# Side-chain requirements of a minibinder against a bacterial HIT protein

The target was a bacterial histidine triad (HIT) family protein with the sequence: METIFGKIARGEIAVSLVYEDELCVAFPDNAPIAPVHILVIPRHPFEDAYDADQETLGHLMQVAAKLGAQNCPDGFRLVINTGAEGGQSVQHLHVHVLGGRDMKWPPG

The starting design was a 67-residue helical minibinder with the sequence: SREYFQEGKNGLIIYLYQLLERGEIDPAEAREKALRIAREYAGSEEEFRELQESFANVIESYERDQQ

This is the structural model for those sequences.
Amino acid sequence: METIFGKIARGEIAVSLVYEDELCVAFPDNAPIAPVHILVIPRHPFEDAYDADQETLGHLMQVAAKLGAQNCPDGFRLVINTGAEGGQSVQHLHVHVLGGRDMKWPPG
Amino acid sequence: SREYFQEGKNGLIIYLYQLLERGEIDPAEAREKALRIAREYAGSEEEFRELQESFANVIESYERDQQ
């Protein structure tokens, strides 16, 4: 399935990125729910965490954690929404980096 | 600033694509909406032209997927 995230990851739709490498790109969420809300997505169009391989998942989480630490020195939350009840609305794997406020519990 | 303009443009690009993807507007309606958004958001002729180019690109990309 073709998605806007796939187009961004391939450079077909030009957006300003806060990070990129051979495996992934990162950019601010267009409807942020926290003062810091960054998406980290693989360039390969994996649909979700079940679909992606260990190397890609590991790399995405490391990049997400680095961006979280850089932008939120007092702490941050990393989220991968999976499936409808998990709140996944775009069928391209993405890690949410959330911070800049007290991240409450429960998550939902 | 240039950074704030780029972040706003990114958000508007994604927003417009999502309206198309959800079927809330068709490409003709998207072009009309894109023009209004560009007029309202741009603070200069350069920003206006940049928005027009970006919005046209995303609408055309959506249209290519429908074929």

The site lay mostly near the target's N-terminus. A helix contributed Ile4, Lys7 and Ile8, the following loop contributed Glu12 through Ser16, and a strand contributed Phe27 and Pro28. The loop residues Met1, Glu2, Asn30 and Val90 completed the surface.

No experiments were involved, and all structures and effects on binding were computational predictions. In each trial, a script introduced mutations into the best design so far, called the reference, and the variant was compared with it.

## The first and third binder helices

Trial 1 combined K9R in the binder's first helix with S61V in its third. Neither original residue had assignable contacts, because the starting design could not be placed reliably on the target. The pair was computed to be favorable and became the reference. Arg9 formed a hydrogen bond with target Ser16, while Val61 lay against target Lys7 and Ile13. Valine plausibly suited this carbon-rich patch better than serine, although the two contributions could not be separated.

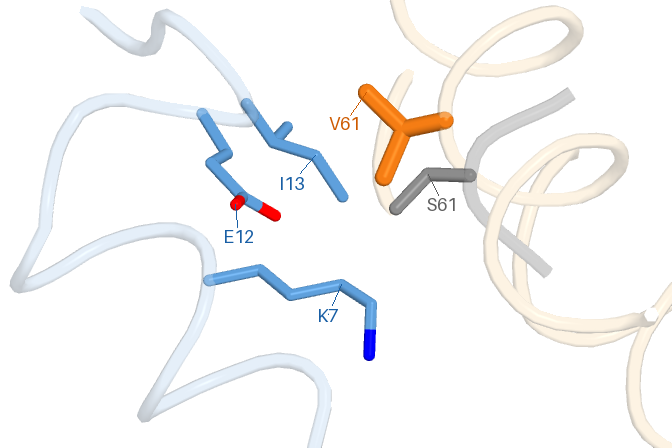
The S61V mutation, with the old side chain in gray, the new one in orange, and target Lys7, Glu12 and Ile13 in blue. Each close-up shows one of several predicted models, with close polar atoms joined by dashes; some don't hold up in repeat predictions, and the text doesn't count them.

Trial 2 made Y15N in the first helix, where the tyrosine had no consistent partner on the target. The variant was predicted to bind better and was carried forward. Asn15 hydrogen-bonded to target Asn30, and binder Ile14 gained contact with target Phe27. The short amide apparently reached a polar partner that the bulky ring could not use.

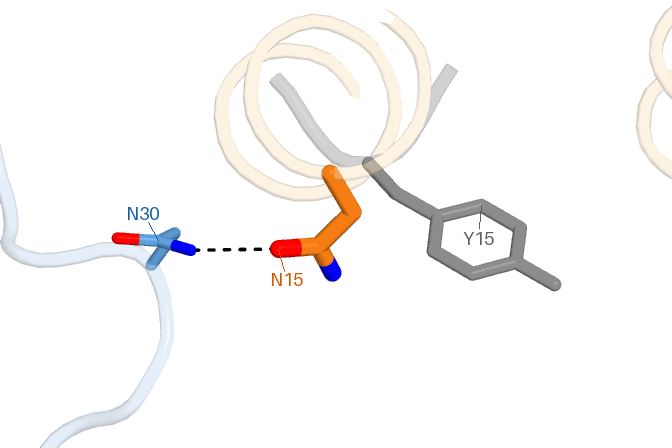
Y15N beside target Asn30.

Trial 3 paired I13L with N15K, changing a binder isoleucine that grazed target Ile13, Ala14 and Val15 and the asparagine bonded to target Asn30. It came out behind in the prediction and was dropped. Leu13 only brushed target Ala14 and Val15, and Lys15 found no regular partner. Binder Asn57 gained a hydrogen bond to the backbone of target Glu12, while binder Val61 lost its contact with that residue. The missing Asn30 bond was a plausible cost, but the leucine may also have contributed.

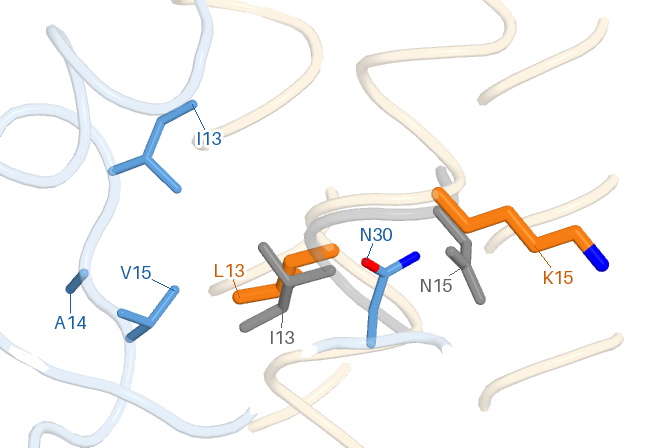
I13L and N15K with target Ile13, Ala14, Val15 and Asn30.

## Facing the target helix and the Ser16 loop

Trial 4 introduced Y17K and E21S further along the first helix. Tyr17 had rested on target Ile4, Lys7 and Ile13, whereas Glu21 only just reached target Ile4. The combination was predicted to be severely damaging and was discarded. No dependable bound arrangement emerged. Replacing an aromatic ring with a positive charge near target Lys7 was a likely cause, though the mutations were not tested apart.

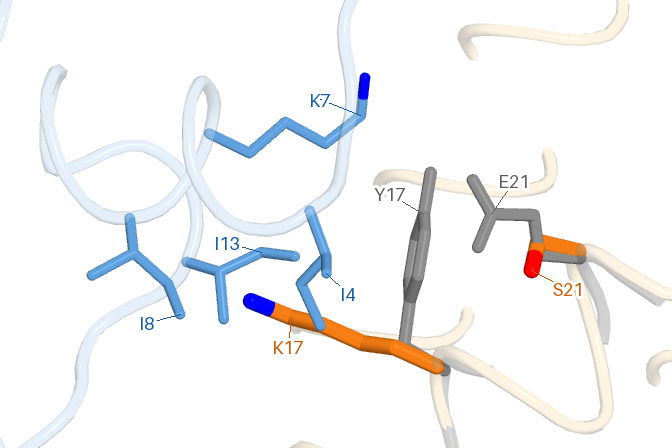
Y17K and E21S overlaid on the reference pose, with target Ile4, Lys7, Ile8 and Ile13.

Trial 5 made N10G and I13Y. Asn10 had lain against target Val15 and Ser16 and hydrogen-bonded to the Ser16 backbone, while binder Ile13 skimmed the same loop. The variant fell far behind in the prediction, so the reference stood. Its position on the target was uncertain. Glycine removes the amide and tends to destabilize helices, and tyrosine may have been too large beside the loop.

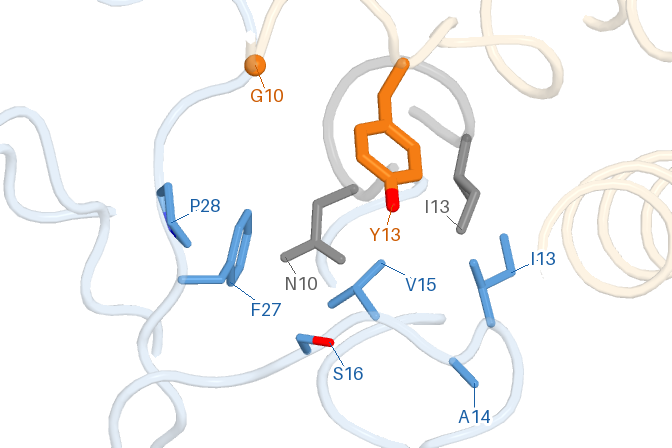
N10G and I13Y overlaid on the reference pose, with target Ile13 through Ser16, Phe27 and Pro28.

Trial 6, Q6M with N10L, replaced two binder amides that both hydrogen-bonded to target Ser16. It was computed to be strongly unfavorable and was set aside. The model could not place this variant with confidence. Neither new side chain can donate a hydrogen bond, which suggested that the loop needed a polar partner at one or both positions.

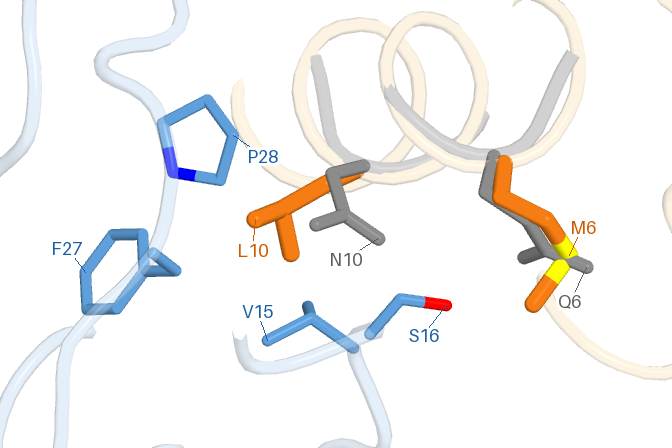
Q6M and N10L overlaid on the reference pose, with target Val15, Ser16, Phe27 and Pro28.

Trial 7 combined Q6E, at the glutamine bonded to target Ser16, with Y17D, at the ring covering target Ile4, Lys7 and Ile13. The variant was predicted to bind much worse and was not kept. Without a reliable complex, its contacts could not be read. A small, charged aspartate seemed a poor cover for two target isoleucines, but this trial could not exclude a cost from Glu6.

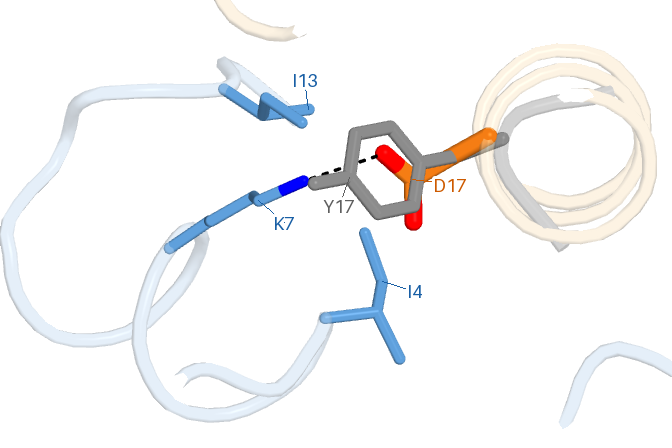
Y17D with target Ile4, Lys7 and Ile13.

## Around target Ser16 and Asn30

Trial 8 joined Q6E to G11A. In the reference, Gln6 still bonded to target Ser16, and Gly11 made only glancing contact with target Asn30. The pair was predicted to be advantageous and became the new reference. Glu6 lay against Ser16 without the hydrogen bond, Ala11 settled against Asn30, and binder Ile13 gained firmer contact with target Val15. Alanine may have filled a small gap and steadied the helix, although its effect was not isolated. The acceptance of Glu6 here pointed toward Y17D as the problem in trial 7.

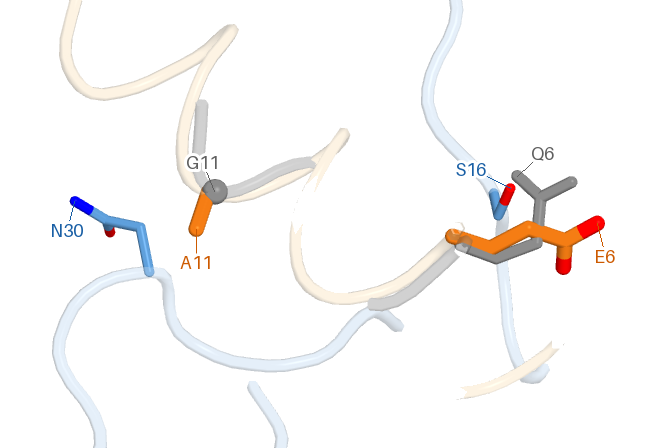
Q6E and G11A with target Ser16 and Asn30.

Trial 9 made N10Q and I14L. Asn10 had held the backbone of target Ser16, and Ile14 had nestled among target Ile4, Ile8, Phe27 and Asn30. The result was computed to be highly unfavorable, and the reference was retained. No convincing placement remained. Both mutations preserved chemical class, so the loss suggested that the amide's reach, the hydrophobic side chain's branching, or both had to match closely.

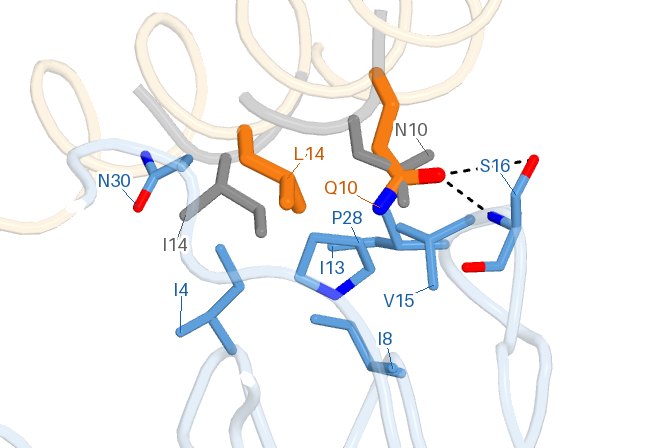
N10Q and I14L with target residues including Ile4, Ile8, Val15, Ser16 and Asn30.

Trial 10 introduced I14R at the same hydrophobic patch, together with E21T at a glutamate that lightly touched target Thr3. This variant came out far behind in the prediction and was rejected. Its binding mode was unresolved. Burying a charged arginine among nonpolar target residues would probably be costly, although Thr21 could have shared responsibility.

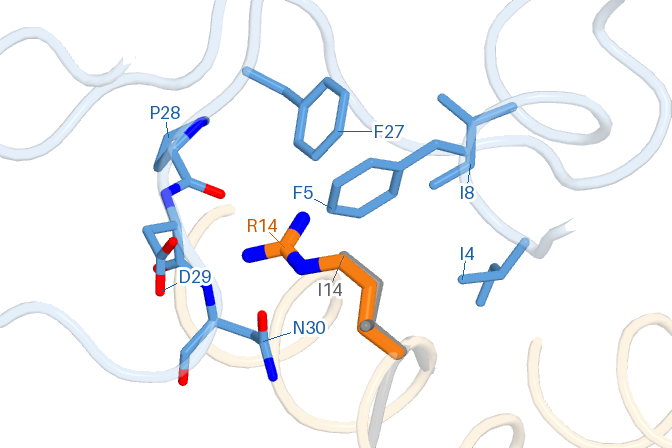
I14R overlaid on the reference pose, with target residues including Ile4, Ile8, Phe27 and Asn30.

## The third helix and the surroundings of target Lys7

Trial 11 tested E45D in the third helix, at a glutamate with no persistent target contact. The mutation was predicted to be roughly neutral, and the reference kept Glu45. Asp45 likewise did not engage the target, so shortening this acid presumably mattered little.

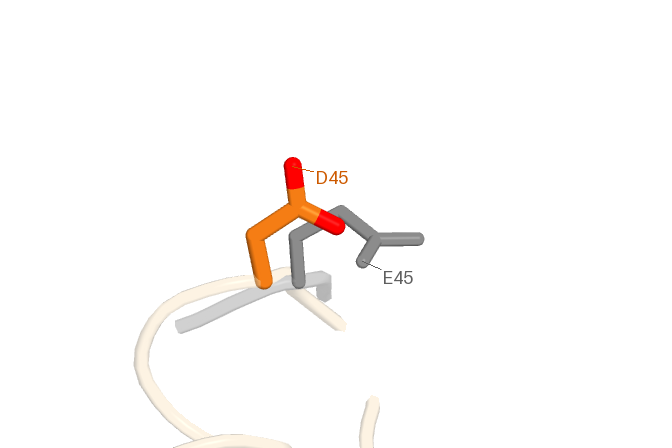
E45D, with no target residue near enough to be drawn.

Trial 12 combined A11S, at the alanine touching target Asn30, with Y17D, at the tyrosine lying over target Ile4, Lys7 and Ile13. It was predicted to be very damaging and was not adopted. Ser11 kept the Asn30 contact. Asp17 still touched target Ile4 and formed a salt bridge with target Lys7, but no longer reached target Ile13. Binder Glu21 also paired with Lys7.

Elsewhere, contacts were lost between binder Ile14 and target Phe27, binder Val61 and target Ile13, and binder Asp65 and target Lys7. Asp65 also lay near the like charges of target Glu2 and Glu12. The new salt bridges apparently could not offset poorer packing and charge repulsion.

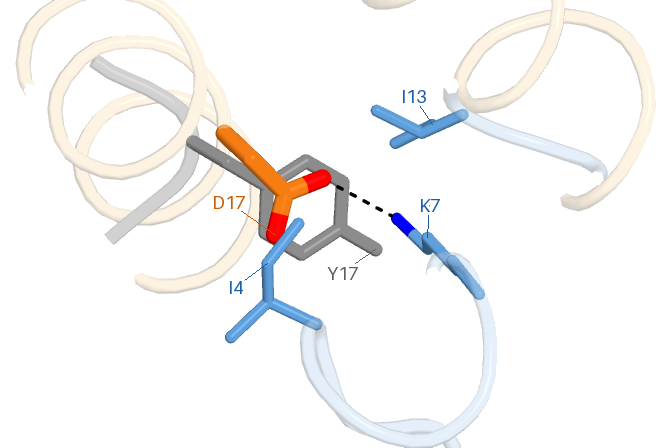
Y17D beside target Ile4, Lys7 and Ile13.

Trial 13 made V61I and D65T in the third helix. Val61 had contacted target Lys7, Glu12 and Ile13, and Asp65 had leaned on Lys7 and formed a salt bridge with it. The variant was predicted to bind worse, leaving the reference in place. Ile61 retained the same partners, but Thr65 scarcely reached Lys7. Binder Glu6 replaced Arg9 in bonding to target Ser16, binder Gln18 bonded to target Asn30, and binder Ile13 loosened from target Val15. The lost charge pair offered a simple explanation, though the larger Ile61 might also have shifted the binder.

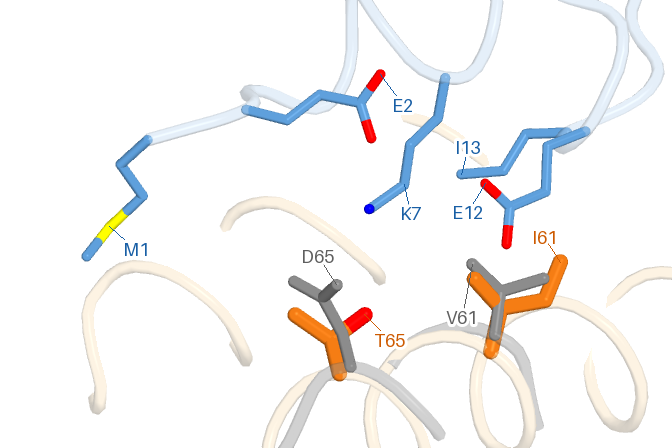
V61I and D65T with target Met1, Glu2, Lys7, Glu12 and Ile13.

## Along the contact face of the first helix

Trial 14 tested I13L alone, at the binder isoleucine resting on target Val15. It was computed to be unfavorable and was dropped. Leu13 made only marginal contact with target Ala14 and Val15, although binder Glu6 gained a hydrogen bond to target Ser16. Isoleucine's branching close to the backbone seemed to fit this loop better, which could also explain part of trial 3.

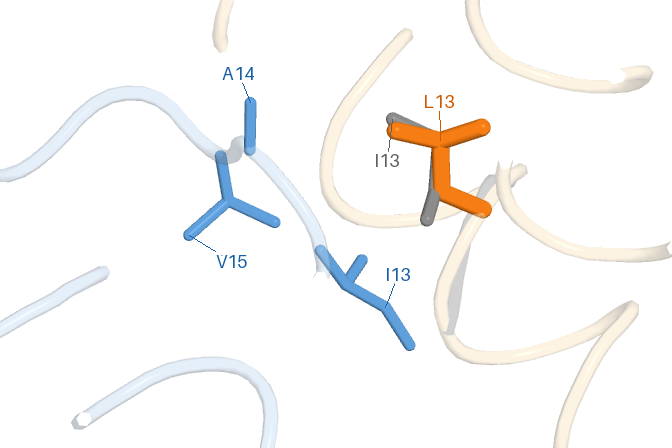
I13L with target Ile13, Ala14 and Val15.

Trial 15 exchanged two binder residues through I13Y and Y17I, altering the contact with target Val15 and the cover over target Ile4, Lys7 and Ile13. The exchange was predicted to bind far worse and was discarded. No trustworthy complex was obtained. Since composition was unchanged, the location of the ring and the branched side chain appeared to matter more than overall hydrophobicity.

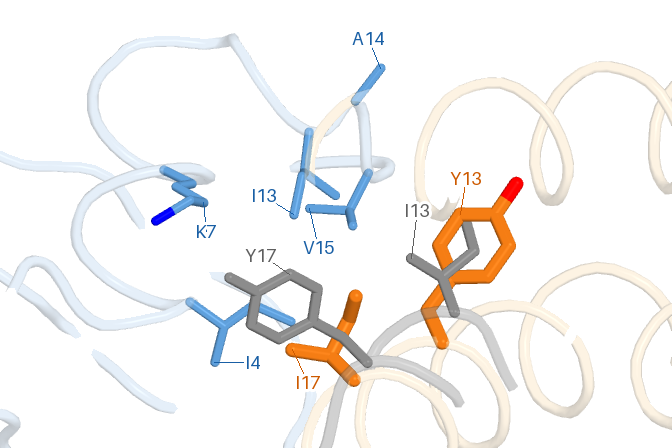
I13Y and Y17I overlaid on the reference pose, with target Ile4, Lys7, Ile13, Ala14 and Val15.

Trial 16 made N10L alone, replacing the asparagine that touched target Val15 and bonded to the Ser16 backbone. It was computed to be strongly unfavorable and was not retained. Leu10 lay against target Val15, Phe27 and Pro28. Binder Glu6 took over from Arg9 in bonding to Ser16, while binder Ile13 and Ile14 lost their packing with target Val15 and Phe27, respectively. Asparagine's bond to the backbone probably held the helix in register, consistent with the earlier glycine, leucine and glutamine variants.

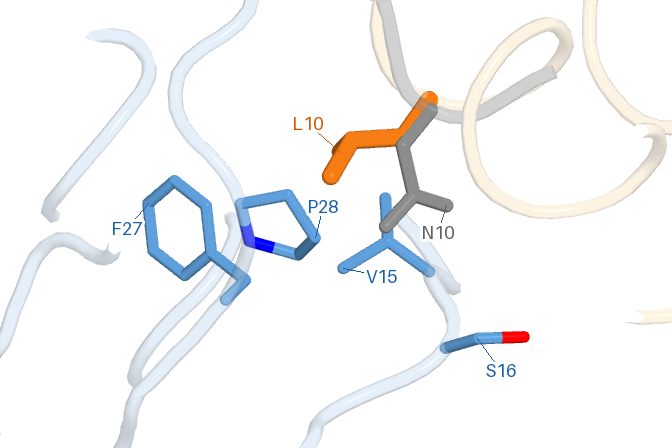
N10L with target Val15, Ser16, Phe27 and Pro28.

Trial 17 introduced Q18F at a glutamine that made faint contact with target Asn30 and Val90. The variant came out ahead in the prediction and became the reference. Phe18 packed against target Ile4 and Val90, probably extending the hydrophobic interface over surface that glutamine had covered poorly.

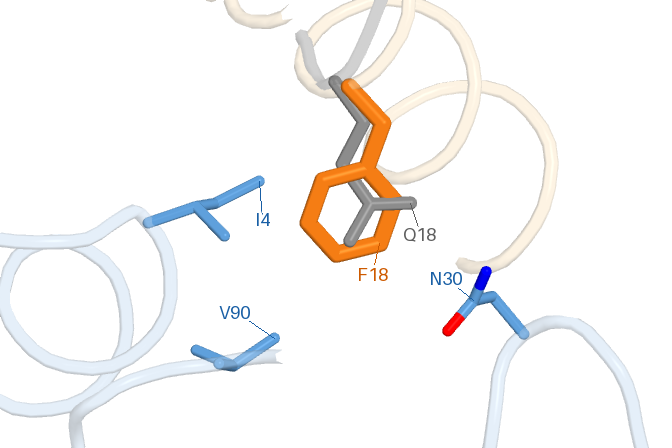
Q18F with target Ile4, Asn30 and Val90.

## The interface as a whole

The design from trial 17 was the best overall and was predicted to bind far better than the start, with a confidently modelled interface. It carried Q6E, K9R, G11A, Y15N, Q18F and S61V in the sequence: SREYFEEGRNALIINLYFLLERGEIDPAEAREKALRIAREYAGSEEEFRELQESFANVIEVYERDQQ

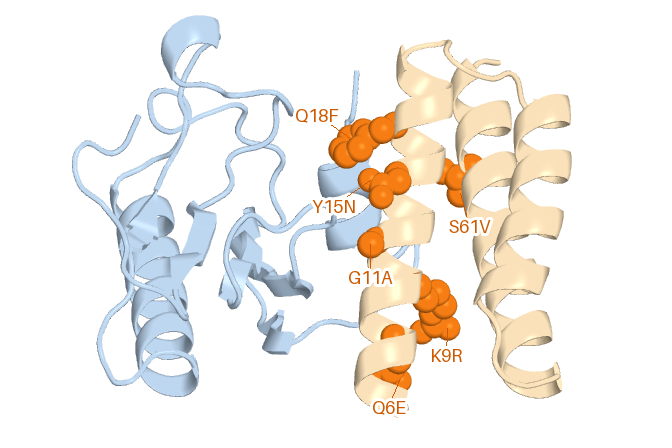
The final complex, with the target in pale blue, the binder in pale orange, and side chains that differ from the start as orange spheres.

The predictions favored a first helix with a closely fitted hydrophobic face: Ile13 on target Val15, Ile14 among target Ile4, Ile8 and Phe27, Tyr17 across target Ile4, Lys7 and Ile13, and Phe18 on target Ile4 and Val90. Around this face they favored short amides, with Asn10 bonded to the target's Ser16 backbone and Asn15 to target Asn30. Binder Glu6 and Arg9 also met Ser16, and the small Ala11 met Asn30. From the third helix, nonpolar Val61 and acidic Asp65 complemented the stem and charged tip of target Lys7. Single mutations supported the choices at binder positions 10, 13, 15 and 18, whereas the other preferences rested on paired changes.

The predictions disfavored replacing binder Asn10, exchanging either central isoleucine for leucine, and combinations that put charge at positions 14 or 17 or removed it from position 65. They favored preserving side-chain shape and the bond to the target backbone, even over changes that offered new salt bridges or extra nonpolar contacts.